Mutants of a minibinder against a halobacterial peroxiredoxin

The binder, a helical protein of 74 residues, covered the start of a helix and the neighbouring charged loops on a thioredoxin-dependent peroxiredoxin from Halobacteria. All structures and binding outcomes here were computed, not measured.

Target: MTLDEGSDAPTVTAPNQDGEAVSLEFDEPTVVYFYPKDDTPGCTIEANQFQREYETYRDAGVDVYGVSRDDVDSHDSFCQQEGLEFDLLADPDAEIADAFDVELRDSGVTTRTTFFLADGEVKAVYESVDPDGHARDILLDALDDGLVSLPE

Starting binder: FEELLRALRRLYRERPSRDVYNAIESVRLMVEEPDLAKDEDWVLRFFIRYYLGDDPRYEELRRLIREFIREYGQ

In silico complex, binder last:
Amino acid sequence: MTLDEGSDAPTVTAPNQDGEAVSLEFDEPTVVYFYPKDDTPGCTIEANQFQREYETYRDAGVDVYGVSRDDVDSHDSFCQQEGLEFDLLADPDAEIADAFDVELRDSGVTTRTTFFLADGEVKAVYESVDPDGHARDILLDALDDGLVSLPE
Amino acid sequence: FEELLRALRRLYRERPSRDVYNAIESVRLMVEEPDLAKDEDWVLRFFIRYYLGDDPRYEELRRLIREFIREYGQ
């Protein structure tokens, strides 16, 4: 069972695809999306859809992080191969997944779950999502809810 | 399964594309690694919607894909 809307956001420290430590307290608007595994067709299309929306995310002041249990080297290859400009966080021990109470599949990979976080709090949770259009829908929801705004 | 994979591989040889490659890999993954591919059927639906569309040339391929999704999806 994942964290609920209104829960305090966990703090996160993990290496990104460059091996650099990223520390997040989620005071600023942030999307964290969990995905099963680098380089699979579904995760590739999902990442590319987030990348397609990434400029609009940045314009709205929203950071994006993808999380899977793949290691730093896998994320580096995936980011380079797909041209991703947002960070992927390496969670090989499932510590981030555990902190967010994200369910693992029998094989040990994370389920496809997305969180919108702001003000140190979980603002929205998306479970078992159909990834097609997901990146766009999250942003539209946040705009409609008044959580973020686009520059004029 | 084998009929679908053969049809997709034929399409790839005739018209190489990342979309067809992803469809092939999704089919293989759903059979070979079903837990990892638990939600990969959306990739095949994405392929139907955006790559194949309503083109009559692909009616049999769309049918094969839909049957595969029904058998191996979710």

The covered helix presented Pro41, Gly42 and Ile45, with Glu82 on another helix nearby. Target loops supplied Lys37, Thr40, Arg105 to Ser107, Val109, Arg112, Pro131 and Asp132. Each mutant was compared with its parent, the best design up to that point.

1. Carrying F46H, the binder was predicted to attach about as firmly as the parent. Phe46, in binder helix 3, had packed against target Ile45 and Asp132. The smaller, more polar histidine only grazed these and Gln49, at no evident cost. Phe46 stayed.

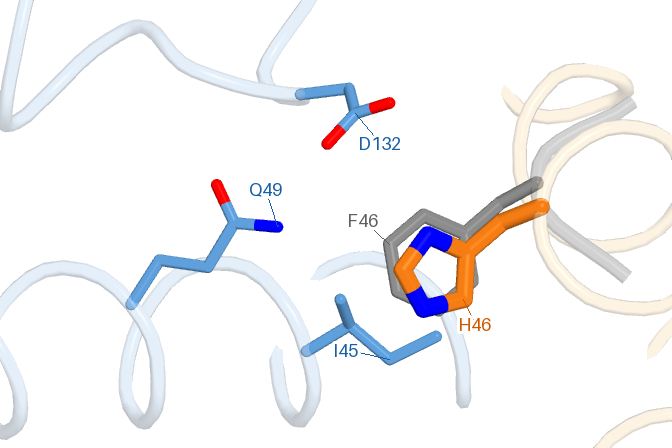
F46H near target Ile45, Gln49 and Asp132, with the old side chain gray, the new one orange and target residues blue. Dashes in these pictures mark polar contacts in a single prediction; the discussion ignores those that don't recur across predictions.

2. R18Y/R49Y was a large predicted regression from the parent. Arg18 in binder helix 2 and Arg49 in helix 3 had formed salt bridges with target Glu82 and Asp132, respectively. The mutant could not be placed reliably, possibly because neutral tyrosines could not replace those charge pairs. It was dropped.

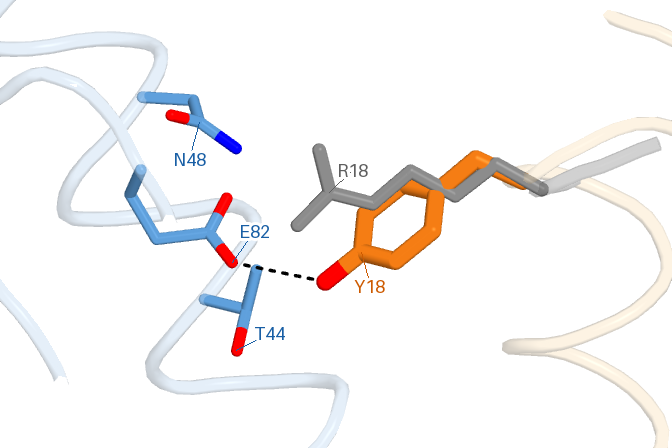
R18Y with target Thr44, Asn48 and Glu82.

3. With S26T present, the binder's modelled hold tightened. Ser26 in helix 2 had rested on target Pro41, which threonine only brushed. Elsewhere, binder Glu40 gained a salt bridge to target Arg112, and the Lys38 backbone a hydrogen bond to target Arg105. Binder Asp39 lost its bridges to those arginines, and Leu36 left target Thr40. The benefit may have come from this rearrangement. The mutant became the parent.

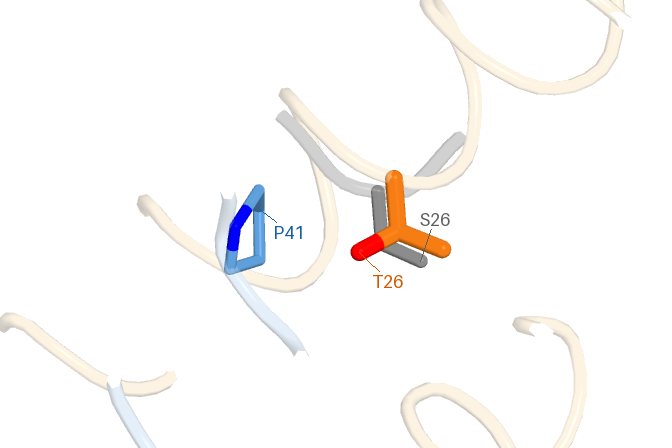
S26T with target Pro41.

4. Carrying T26L, the binder was expected to attach with much the same firmness. Leucine restored packing on target Pro41 and binder Val43 gained contact with target Ile45, but binder Glu25 came off Pro41. These shifts may have cancelled out. Thr26 stayed.

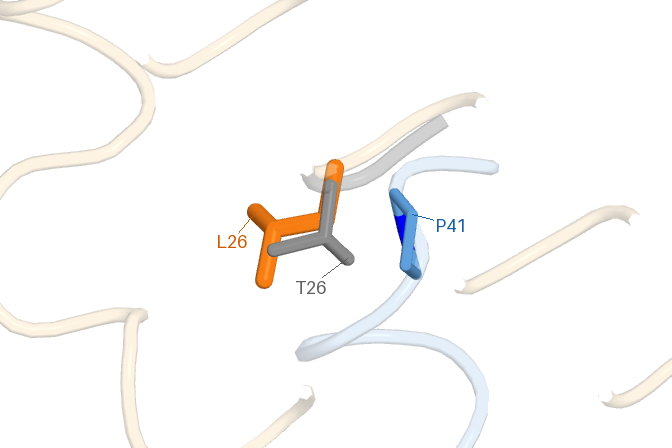
T26L with target Pro41.

5. D39G was a computed improvement on the parent. In the binder loop before helix 3, neither Asp39 nor its replacement touched the target steadily, but binder Val43 gained packing on target Ile45. Glycine's backbone freedom perhaps let the helix settle better. D39G was carried forward with S26T.

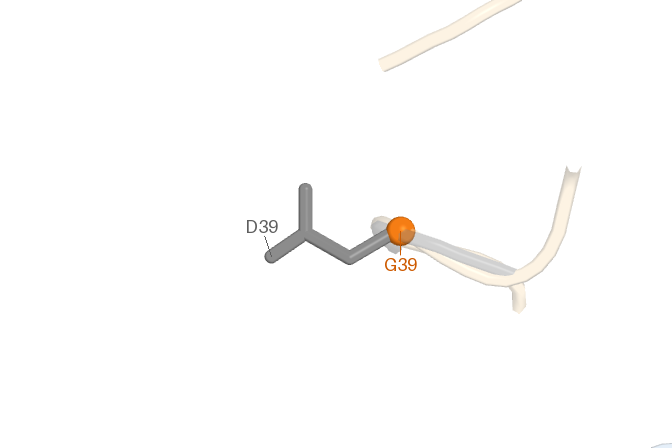
D39G, with no target residue close enough to be drawn.

6. With D35K/K38A in the binder loop, the predicted hold loosened. Asp35 had hydrogen-bonded to target Ser107 and, through its backbone, to Arg105; lysine merely lay against target Asp106. Ala38 kept the backbone bond to Arg105 but lost Lys38's packing there. These losses apparently outweighed both the removal of a like charge near Asp106 and a new salt bridge from binder Glu40 to Arg105. Neither mutation was kept.

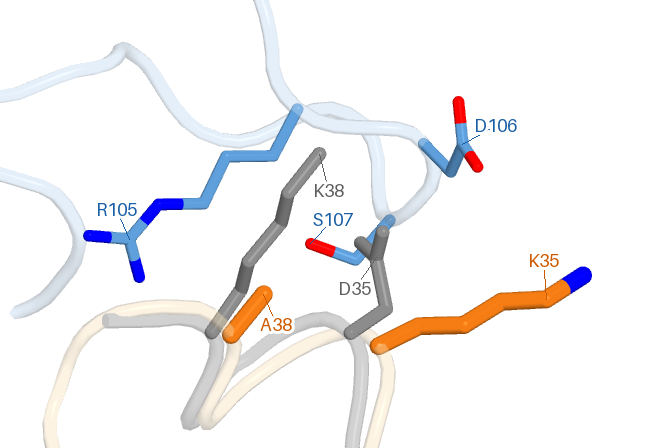
D35K/K38A with target Arg105, Asp106 and Ser107.

7. Carrying L36D/E40R, the binder was predicted to attach far less firmly. Its loop residue Leu36 had packed against target Lys37 and Val109, while Glu40 in helix 3 had paired with target Arg112. No dependable binding arrangement emerged. A charge in the packing site, or an arginine facing another arginine, could have been responsible. The parent stood.

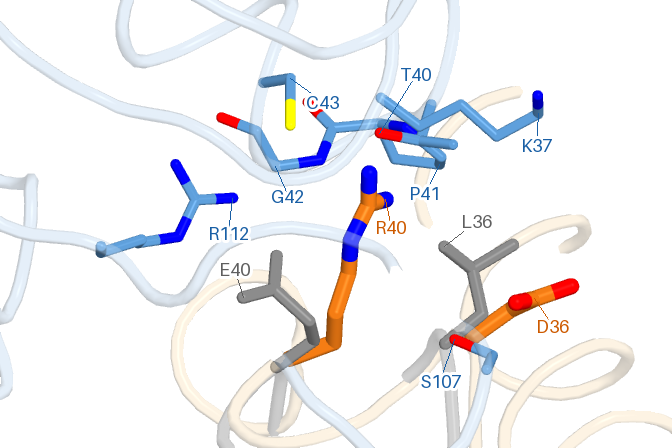
L36D/E40R laid onto the parent's pose, with target Lys37, Thr40, Pro41, Gly42, Cys43, Ser107 and Arg112.

8. L36N was a predicted step back. Asparagine preserved the backbone hydrogen bond to target Arg105 and added a bond to Ser107, but gave up the packing on Lys37 and Val109. The polar contact seemed a poor substitute for leucine's nonpolar fit, and Leu36 stayed.

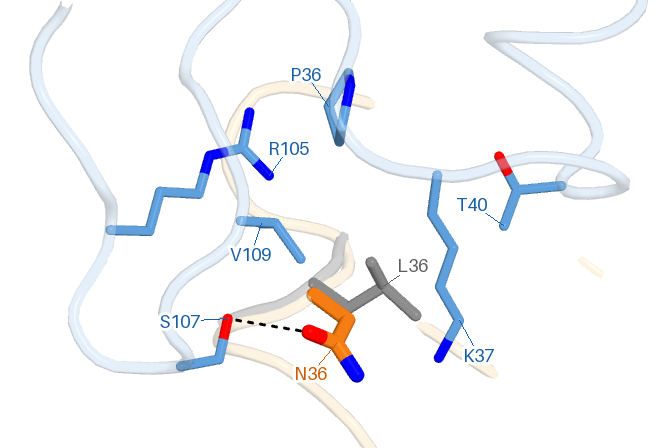
L36N with target Pro36, Lys37, Thr40, Arg105, Ser107 and Val109.

9. With R18Y alone, the computed hold weakened. The salt bridge to target Glu82 gave way to glancing contacts with Thr44, Gln81 and Glu82, suggesting that positive charge mattered here. The steeper fall in mutant 2 hinted at a further cost from R49Y, although the parents differed. Arg18 was retained.

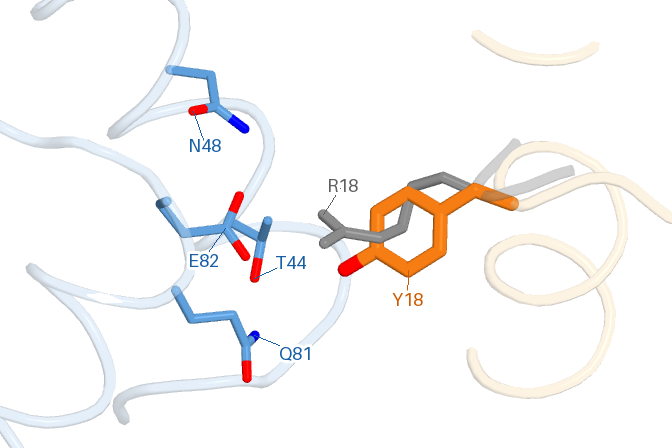
R18Y with target Thr44, Asn48, Gln81 and Glu82.

10. Carrying E25F/K38N, the binder was expected to attach much less firmly. Phe25 in helix 2 sat against target Pro41, as glutamate had. Asn38 kept the backbone bond to target Arg105 without lysine's packing. These modest changes did not explain so large a loss. Both mutations were discarded.

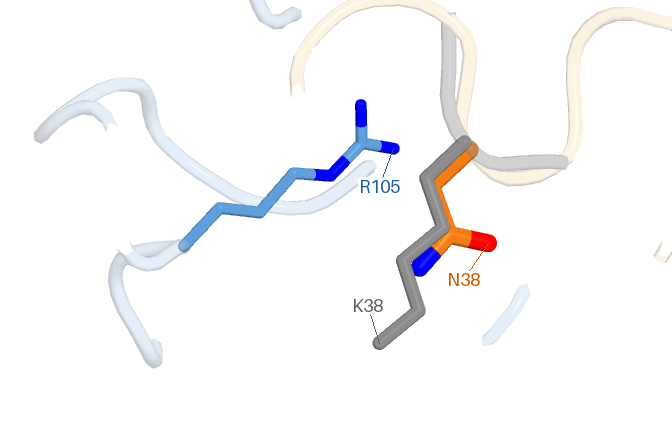
K38N with target Arg105.

11. L36W was a modelled regression from the parent. Tryptophan lay against target Pro36 and Thr40 instead of Lys37 and Val109, and the backbone bond to Arg105 disappeared. The ring was probably too bulky for leucine's place and was not kept.

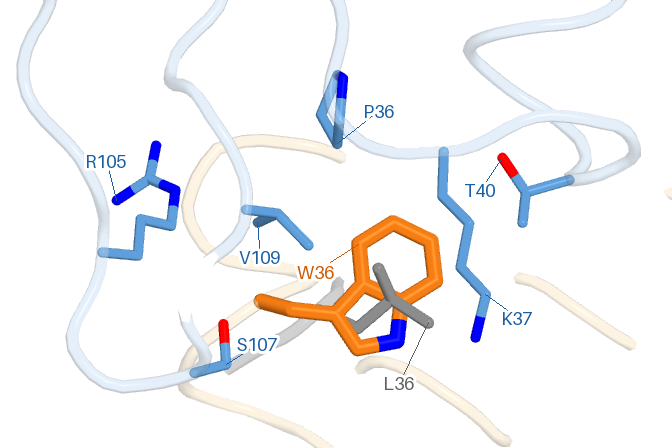
L36W with target Pro36, Lys37, Thr40, Arg105, Ser107 and Val109.

12. With D35N/L36I present, the predicted hold loosened sharply. Asn35 lost aspartate's hydrogen bonds and scarcely reached target Ser107. Ile36 kept the backbone bond to target Arg105 but no longer packed against Lys37 or Val109. The loop appeared sensitive even to conservative changes, though their separate costs were unknown. The parent stood.

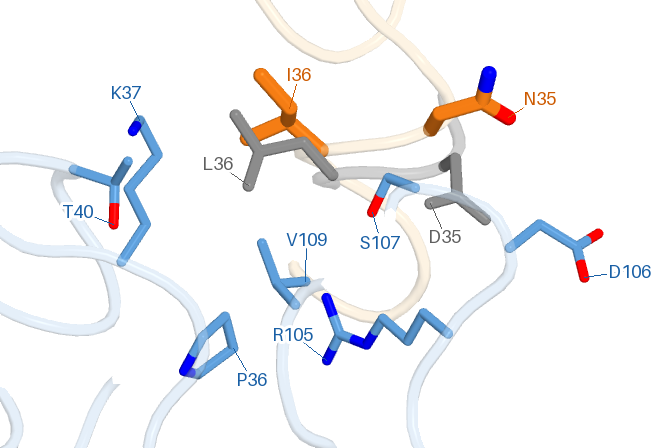
D35N/L36I with target Pro36, Lys37, Thr40, Arg105, Asp106, Ser107 and Val109.

13. Carrying E40V, the binder was computed to attach far more weakly. Valine could not replace the salt bridge to target Arg112, and the binder's placement became uncertain. This single mutation pointed to Glu40 as an anchor, consistent with mutant 7. Glu40 stayed.

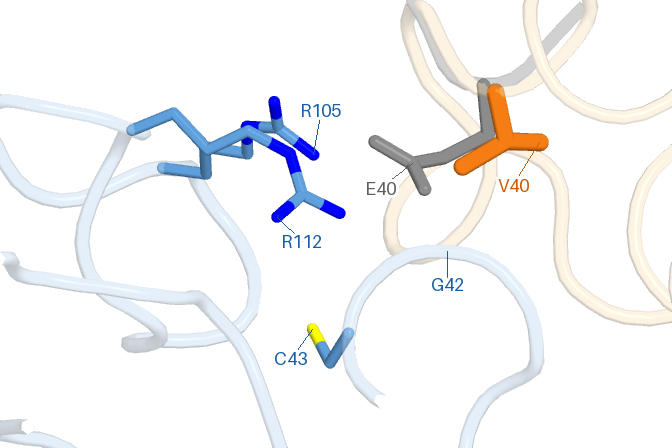
E40V with target Gly42, Cys43, Arg105 and Arg112.

14. N22F/W42L was a large predicted setback. In binder helix 2, Phe22 kept asparagine's contact with target Pro41 and added Thr44. In helix 3, Trp42 had spanned target Gly42, Ile45, Pro131 and Asp132, whereas leucine reached only Pro131. Binder Glu25 also left Pro41. A new hydrogen bond from binder Glu40 to the Gly42 backbone and a salt bridge from binder Arg45 to target Asp130 did not compensate. Losing the broad ring was a plausible cause, but was not tested alone. The mutant was dropped.

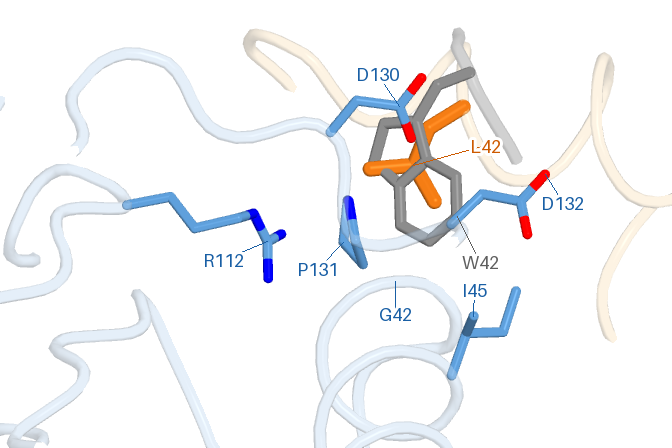
W42L with target Gly42, Ile45, Arg112, Asp130, Pro131 and Asp132.

15. With R18K/R49I present, the modelled hold slackened. Lys18 preserved the salt bridge to target Glu82, while Ile49 lost arginine's faint contact with target Asp132. Either lysine's shorter reach or the missing charge near Asp132 might have mattered; the contacts did not settle it. Both arginines stayed.

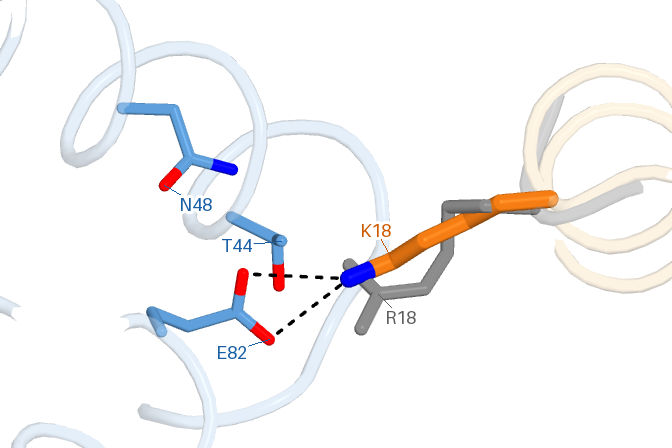
R18K with target Thr44, Asn48 and Glu82.

16. Carrying F1P/F46Y, the binder was predicted to attach far more firmly. Its N-terminal residue had no lasting target contact before or after, and Tyr46 packed against target Ile45 and Asp132 as phenylalanine had. A hydroxyl might suit that partly polar site, but the contacts did not explain the gain, and neither mutation was tried alone. Both were kept.

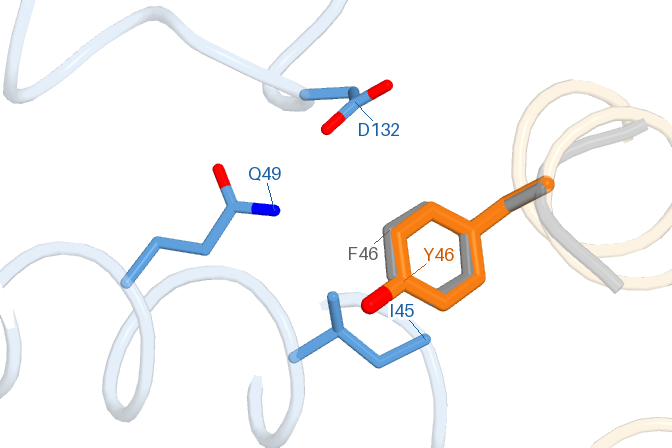
F46Y with target Ile45, Gln49 and Asp132.

The best design overall was mutant 16, which carried F1P/S26T/D39G/F46Y and ranked far above the start in predicted binding.

Final binder: PEELLRALRRLYRERPSRDVYNAIETVRLMVEEPDLAKGEDWVLRYFIRYYLGDDPRYEELRRLIREFIREYGQ

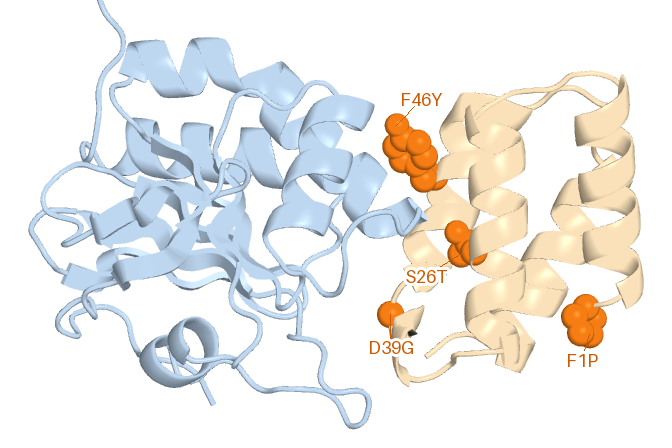
The final complex, with the target pale blue, the binder pale orange and side chains that differ from the start as orange spheres.

Against this target, the predictions favored aromatic side chains on binder helix 3, with Trp42 and Tyr46 lying across target Ile45 and Asp132. Binder Val43 added packing and Tyr50 hydrogen-bonded to Asp132, though neither was varied. They also favored complementary charges: binder Glu40 opposite target Arg112, and binder Arg18 opposite target Glu82.

In the binder loop, the preferred set was Asp35 for hydrogen bonds to target Ser107, Leu36 for nonpolar packing on target Lys37 and Val109, Lys38 along target Arg105, and a flexible Gly39. At binder position 26, threonine outranked serine and leucine did about as well as threonine. The changes to avoid, by these predictions, were removing the charge at binder position 18 or 40 and placing a polar or oversized residue at 36. Replacing Asp35, Lys38, Trp42 or Arg49 also looked unfavorable, although that evidence came only from paired mutations.